# Refining a minibinder against a bacterial nucleotidyl transferase domain

The starting design was an 88-residue minibinder, set against a bacterial polymerase nucleotidyl transferase domain-containing protein.

Target sequence: MNIKTVKEYEYYRKNWRDYSNRLKSEVLKVLPDAEVYVFGSVVRGNTHPTSDIDVLIVSREFKNIKKRIETHAQLRLLFLDIPFEFHLITPEKLPFYKKMAKGAIVRV

Starting binder: PTIKEEEIARRIAIAAKGDPPLAKILRKLIEQAEGINSGDRPVDDEELDRLMEQIDSANSSNSEAKALLLAFIMLLLRKQEQQQQQQQ

Predicted complex (target, then binder):
Amino acid sequence: MNIKTVKEYEYYRKNWRDYSNRLKSEVLKVLPDAEVYVFGSVVRGNTHPTSDIDVLIVSREFKNIKKRIETHAQLRLLFLDIPFEFHLITPEKLPFYKKMAKGAIVRV
Amino acid sequence: PTIKEEEIARRIAIAAKGDPPLAKILRKLIEQAEGINSGDRPVDDEELDRLMEQIDSANSSNSEAKALLLAFIMLLLRKQEQQQQQQQ
């Protein structure tokens, strides 16, 4: 089912907590040690109609570039019409994202 | 290439007709598939990573082509792993 209107995307953004929880559940099925965060405008509450939901997925397995590519494709396919912007990183990069977010980041 | 891989590629070509960015991604993925099938070239992981980002960021009123391209990437990765295991 494709959801492509601006109004439908706005619904996903307003309900980002529910969709992020569903994302975390799917991630943990293949990456049990992963952590999931949401950051950016949806956390601050100042989105505009075309804003994505910035999600951060943290796992040591992403040092393997093939695993990162496969996981990215799997998640995009599972959530094809949800406006996630995926950031798949290793734990060493997490402090940079927390600093960049300036407090607008939530662990799911 | 398997019958499944050829069928997916044909479906992408149809769905990406009139969509030059997605058609370009398909051509690059076909080149990767040919390298795997011949055994002459390993998969270029950095190129696949770039293609994945391009698919992900595409403004997709063309959801069918996007979904098929994602599936094609996963098939290529699995095929390479299977061939490496069979050669062991």
């Amino acid at each position: 089912m494709n959801i492509k209107t601006v109004k439908e995307y706005e619904y996903y953004r307003k309900n980002w907590r529910d969709y992020s929880n569903r994302l975390k559940s799917e991630v943990l099925k293949v990456l049990p040690d992963a952590e999931v965060y949401v950051f950016g405008s949806v956390v601050r509450g100042n989105t505009h109609p075309t804003s994505d939901i910035d999600v951060l997925i943290v796992s040591r397995e992403f040092k393997n570039i093939k695993k990162r590519i496969e996981t990215h494709a799997q998640l995009r396919l599972l959530f094809l019409d949800i406006p996630f912007e995926f950031h798949l990183i290793t734990p060493e990069k997490l402090p940079f994202y927390k600093k960049m977010a300036k407090g607008a980041i939530v662990r799911v | 290439p398997t019958i499944k891989e050829e069928e997916i590629a044909r479906r992408i070509a149809i769905a990406a007709k009139g969509d030059p960015p997605l058609a370009k991604i398909l051509r690059k993925l076909i080149e990767q598939a040919e390298g795997i099938n011949s055994g002459d070239r390993p998969v270029d992981d950095e190129e696949l990573d770039r293609l994945m980002e391009q698919i992900d960021s595409a403004n997709s009123s063309n959801s069918e082509a996007k979904a098929l391209l994602l599936a094609f990437i996963m098939l290529l990765l699995r095929k390479q792993e299977q061939q490496q295991q069979q050669q062991q």

All structures here were modeled, so every effect on binding is a prediction, not a measurement.

The binder laid its third and fourth helices along a helical stretch of the target. Binder Met52, Leu70, Met74 and Leu77 covered a largely nonpolar strip that included target Ile69, Ala73 and Leu77. Alongside, binder Asp49 and Asp56 formed salt bridges with target Arg68 and Arg76, respectively.

Each step made replacements in the reference, the best binder so far, and was judged against it.

## Step 1: Positions 45 and 63

With Asp45 to Phe and Ser63 to Lys, the binder was predicted to bind more tightly. Phe45 kept the contacts with target Ile65 and Lys66, probably suiting their hydrocarbon surfaces better than a carboxylate. Ser63 had only grazed target Leu80 and Asp81, whereas Lys63 packed against both and formed a salt bridge with the aspartate. Binder Glu81 also paired with target Lys66. This became the reference.

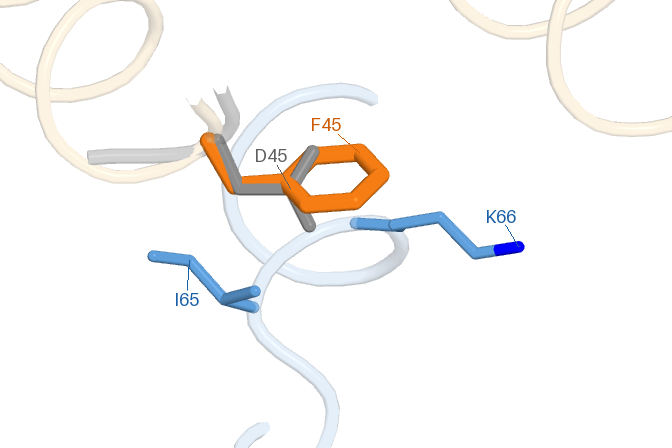
Asp45 to Phe beside target Ile65 and Lys66, with the old side chain gray, the new one orange and target residues blue. The close-ups each come from a single predicted structure, whose polar contacts are dashed; the text goes by what most predictions agree on, which may be fewer bonds.

## Step 2: Positions 63 and 70

Lys63 to Arg with Leu70 to His was predicted to be very harmful. Arg63 left target Asp81 for target Tyr9, Asp52 and Pro83. The more polar His70 lost leucine's contact with target Leu77, and binder Asp56 lost its salt bridge, suggesting a wider disturbance.

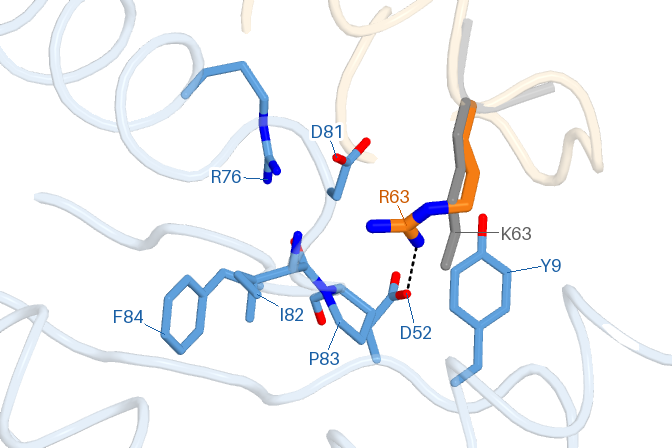
Lys63 to Arg, with the old binder overlaid on the new pose, near target Tyr9, Asp52, Asp81 and Pro83.

## Step 3: Positions 63 and 70

Combining Lys63 to Ile and Leu70 to Asp gave a design predicted to bind far more weakly. No reliable pose emerged. Plausibly, isoleucine forfeited the salt bridge while aspartate put a charge against target Ala73 and Leu77.

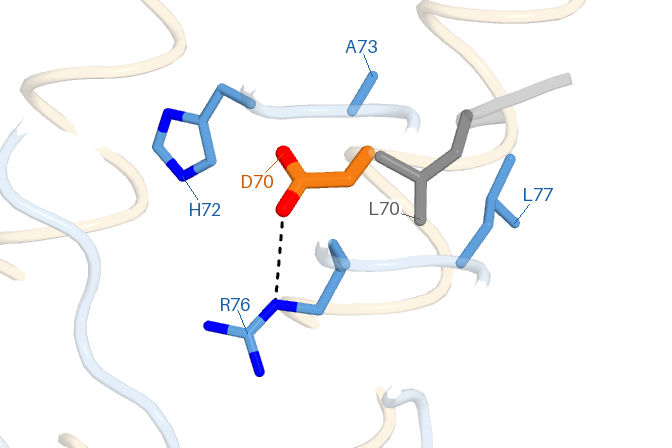
Leu70 to Asp among target His72, Ala73, Arg76 and Leu77.

## Step 4: Positions 49 and 67

Asp49 to Phe and Ala67 to Lys were together predicted to be harmless, but no help. Phe49 traded the salt bridge with target Arg68 for packing on target Ile65, and Lys67 settled against target Leu77. Gains and losses may have canceled, and the reference stood.

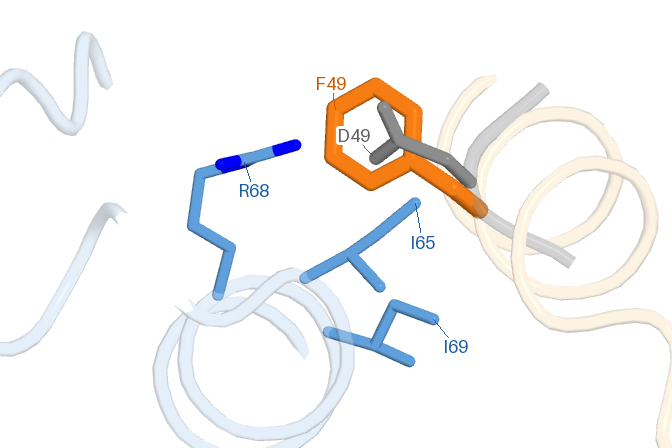
Asp49 to Phe near target Ile65, Arg68 and Ile69.

## Step 5: Positions 45 and 53

After Phe45 to Tyr and Glu53 to Phe, the binder was predicted to bind more weakly. Tyr45 kept the old contacts and added target Ile69, while position 53 remained peripheral. Binder Gln80 lost its hydrogen bond to target Lys66, but the contacts offered no clear explanation.

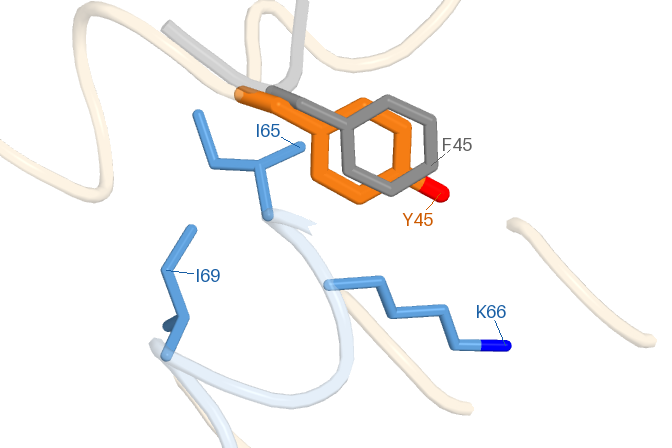
Phe45 to Tyr beside target Ile65, Lys66 and Ile69.

## Step 6: Positions 63 and 70

Lys63 to Val plus Leu70 to Trp was predicted to weaken binding greatly. Val63 made no lasting contact, giving up the salt bridge. Trp70 additionally reached target His72, but binder Met52 came off target Ala73 and binder Asp56 lost packing on target His72, as though the large ring crowded its neighbors.

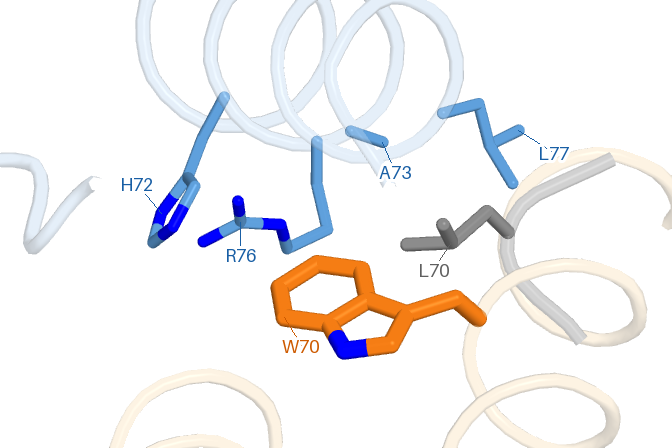
Leu70 to Trp against target His72, Ala73, Arg76 and Leu77.

## Step 7: Positions 53 and 56

The pairing of Glu53 to Asp and Asp56 to His was predicted to do great harm. Position 53 still only brushed target His72. His56 hydrogen-bonded to target Asp52 and Arg76, but lost aspartate's salt bridge with that arginine and its hydrogen bond to target His72. The missing negative charge was the likelier cause.

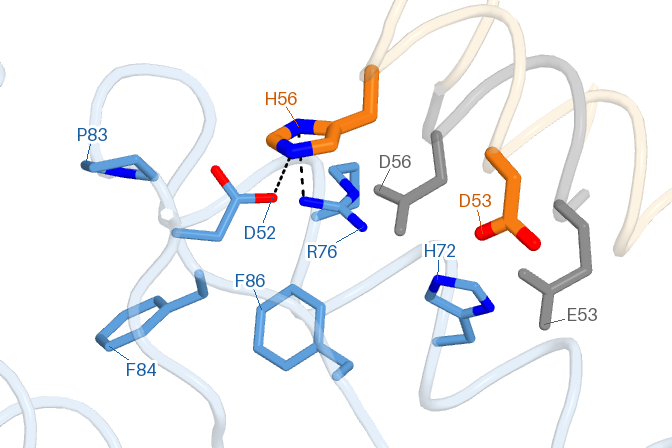
Asp56 to His and Glu53 to Asp near target Asp52, His72 and Arg76.

## Step 8: Positions 49 and 52

Asp49 to Glu with Met52 to Leu was predicted to be helpful. Glu49 preserved the salt bridge with target Arg68. In the reference, Met52 had covered target His72 and Ala73; Leu52 reached target Ile69 too, perhaps fitting the nonpolar strip more snugly. Both replacements were carried forward.

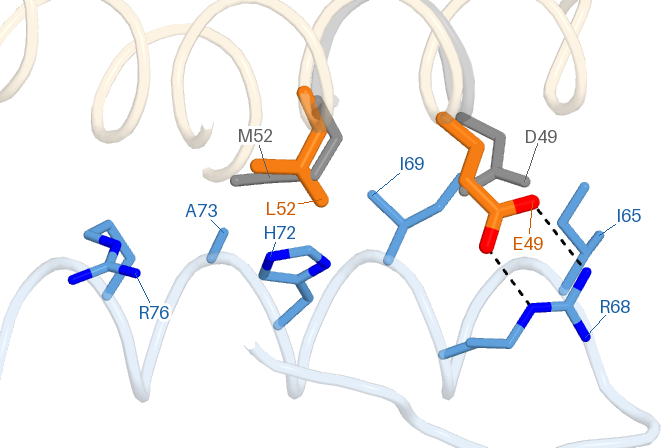
Met52 to Leu and Asp49 to Glu near target Arg68, Ile69, His72 and Ala73.

## Step 9: Positions 48 and 49

A binder carrying Leu48 to Tyr and Glu49 to Tyr was predicted to bind more weakly. Position 48 stayed marginal. Tyr49 packed against target Arg68 and Ile69 and hydrogen-bonded to target His72, but gave up the salt bridge. Since phenylalanine had been tolerated here, lost charge may not have been the whole cause.

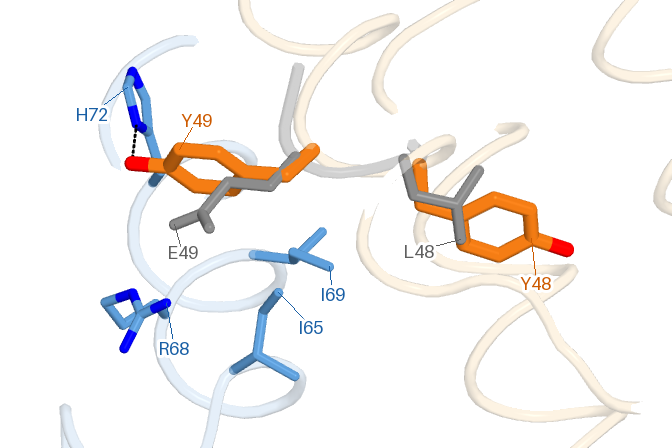
Glu49 to Tyr and Leu48 to Tyr near target Arg68, Ile69 and His72.

## Step 10: Positions 70 and 77

Leu70 to Phe and Leu77 to Ala were predicted to be severely harmful together. Phe70 touched the same target residues as leucine. Ala77, however, scarcely reached target Ile69 and Glu70, where leucine had packed, and probably left a gap.

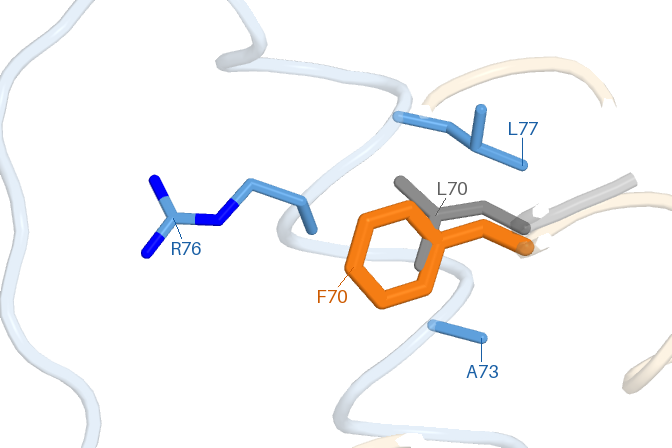
Leu70 to Phe against target Ala73, Arg76 and Leu77.

## Step 11: Positions 53 and 84

Predicted binding was essentially unchanged by Glu53 to Arg and Gln84 to Asn. The old residues had only skimmed target His72 and Lys66, and the new ones made no steady contact. Binder Gln80 lost its hydrogen bond, which therefore seemed dispensable. Neither replacement was kept.

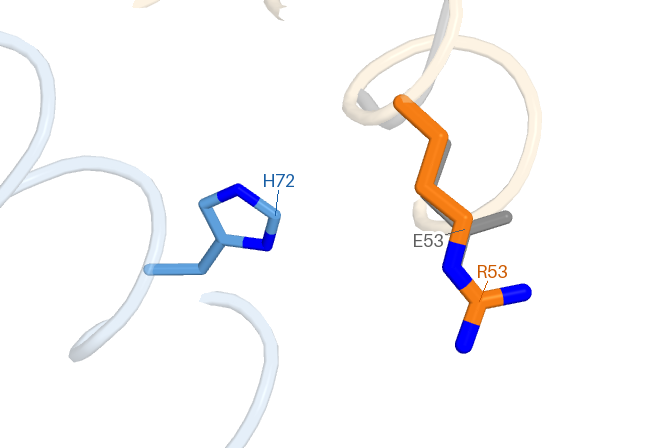
Glu53 to Arg near target His72.

## Step 12: Positions 46 and 49

With Glu46 to Lys and Glu49 to Lys, the design was predicted to bind more weakly. Lys46 drew back from target Ile65. Lys49 packed on target Ile65 and Ile69 but could not pair with target Arg68. The added positive charge probably suited this basic region poorly.

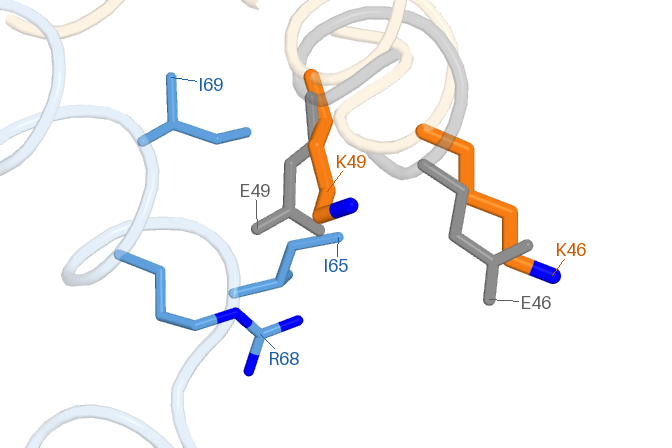
Glu49 to Lys and Glu46 to Lys near target Ile65, Arg68 and Ile69.

## Step 13: Positions 70 and 80

Leu70 to Trp, this time with Gln80 to Met, was predicted to be very harmful. Met80 could not keep the hydrogen bond to target Lys66. Trp70 again reached target His72, and binder residue 52 again lost target Ala73, strengthening the case for crowding.

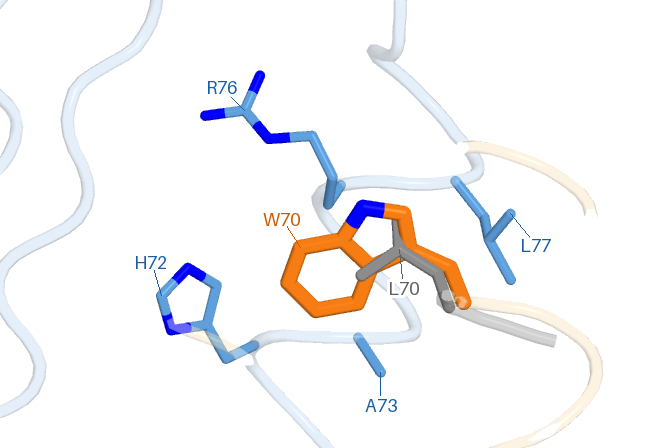
Leu70 to Trp among target His72, Ala73, Arg76 and Leu77.

## Step 14: Positions 52 and 81

Leu52 to Phe alongside Glu81 to Arg left the binder predicted to bind much more weakly. Phe52 kept target His72 but lost target Ile69 and Ala73. Arg81 gained a salt bridge with target Glu70, yet faced the like charge of target Lys66, glutamate's former partner. Poor fit and repulsion could both have contributed.

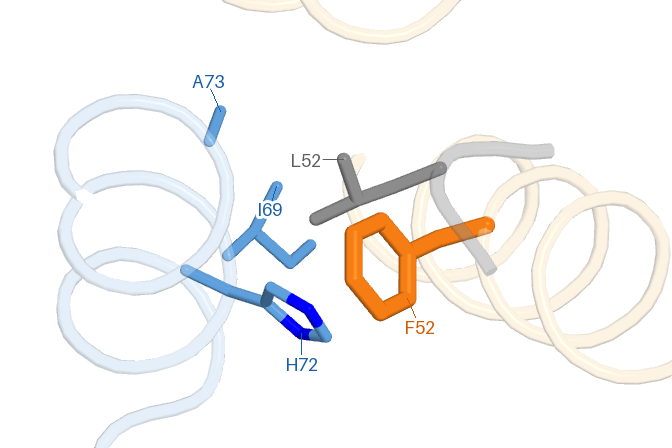
Leu52 to Phe beside target Ile69, His72 and Ala73.

## Step 15: Positions 59 and 73

Asn59 to Leu with Ile73 to Asn was predicted to be harmful. Loop position 59 had no steady target contact either way, and position 73 only grazed target Ile69. Binder Leu70 lost target Ala73, so the effect may have been indirect, perhaps through a less stable fourth helix.

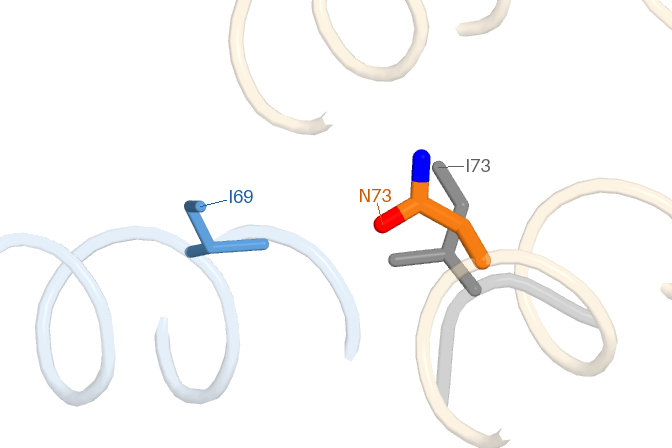
Ile73 to Asn near target Ile69.

## Step 16: Positions 46 and 80

Glu46 to Asn and Gln80 to Glu were predicted to be neutral. Asn46 loosened the contact with target Ile65. Glu80 turned a hydrogen bond with target Lys66 into a salt bridge, but binder Glu81 lost its own, so the lysine apparently just changed partners. The reference stayed.

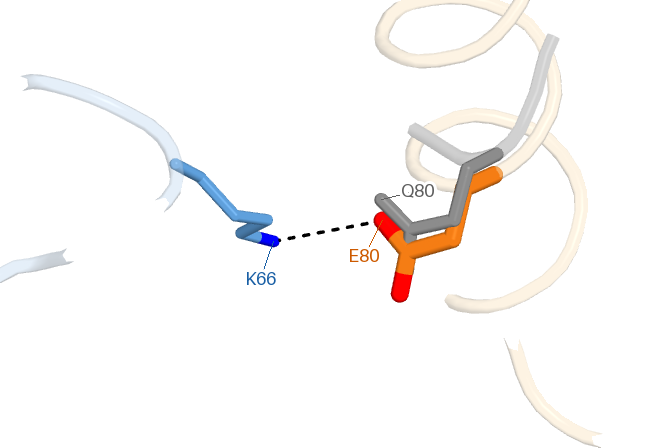
Gln80 to Glu beside target Lys66.

## Step 17: Positions 56 and 74

Given Asp56 to Glu and Met74 to Leu, the binder was predicted to bind more tightly. Glu56 retained the hydrogen bond to target His72 and the salt bridge with target Arg76. Leu74 added target Glu70 to methionine's contacts with target Ala73 and Gln74, and binder Leu77 gained target Lys66. Closer packing may explain the gain. This became the reference.

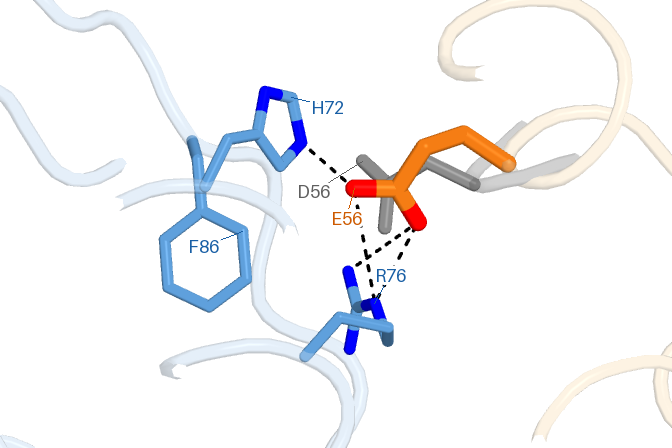
Asp56 to Glu near target His72, Arg76 and Phe86.

## Step 18: Positions 71 and 77

Ala71 to Pro with Leu77 to Arg was predicted to be deeply harmful, and no trustworthy pose was found. Proline may have disrupted the fourth helix, while arginine put a charge where leucine had packed against target Lys66, Ile69 and Glu70.

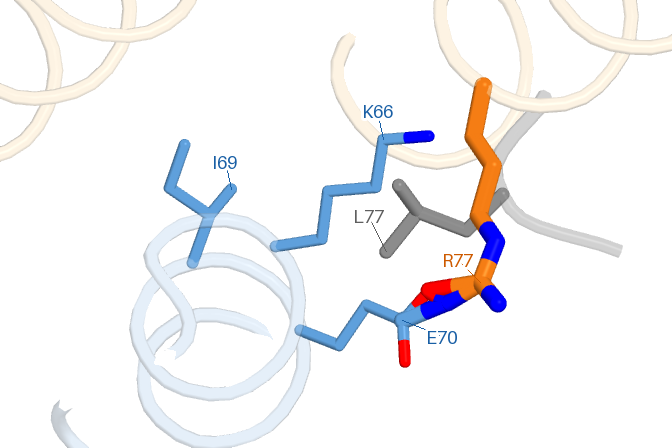
Leu77 to Arg near target Lys66, Ile69 and Glu70.

## What this target wants from a binder

The best design came from step 17 and carried Phe45, Glu49, Leu52, Glu56, Lys63 and Leu74. Its interface was modeled with confidence, and it was predicted to bind far more tightly than the start.

Final binder: PTIKEEEIARRIAIAAKGDPPLAKILRKLIEQAEGINSGDRPVDFEELERLLEQIESANSSNKEAKALLLAFILLLLRKQEQQQQQQQ

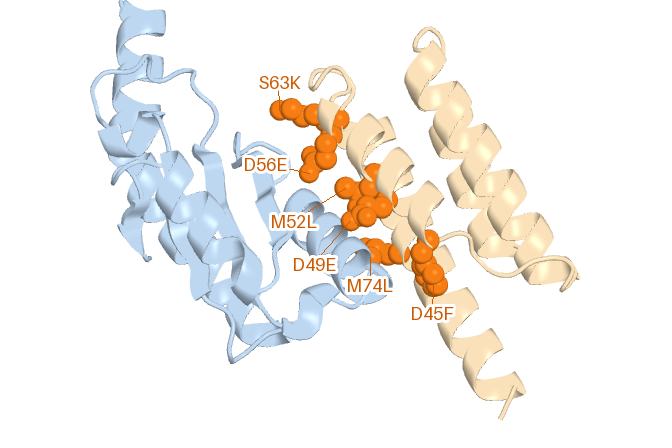
The final complex, with the target pale blue, the binder pale orange and side chains that differ from the start as orange spheres.

Because replacements came in pairs, each individual preference is an inference. The predictions favored leucines at binder positions 52, 70, 74 and 77, covering the strip around target Ile69, Ala73 and Leu77, with phenylalanine at 45 over target Ile65. Around that core, they favored complementary charges: glutamate at 49 for target Arg68, glutamate at 56 for target His72 and Arg76, and lysine at 63 for target Asp81.

They disfavored designs with aromatic rings at binder positions 52 or 70, a charge at 70 or 77, alanine at 77, no acid at 56, or added positive charge near target Lys66 and Arg68. Side chains that fitted the strip and kept the surrounding charges paired fared better than those that merely touched more of the target.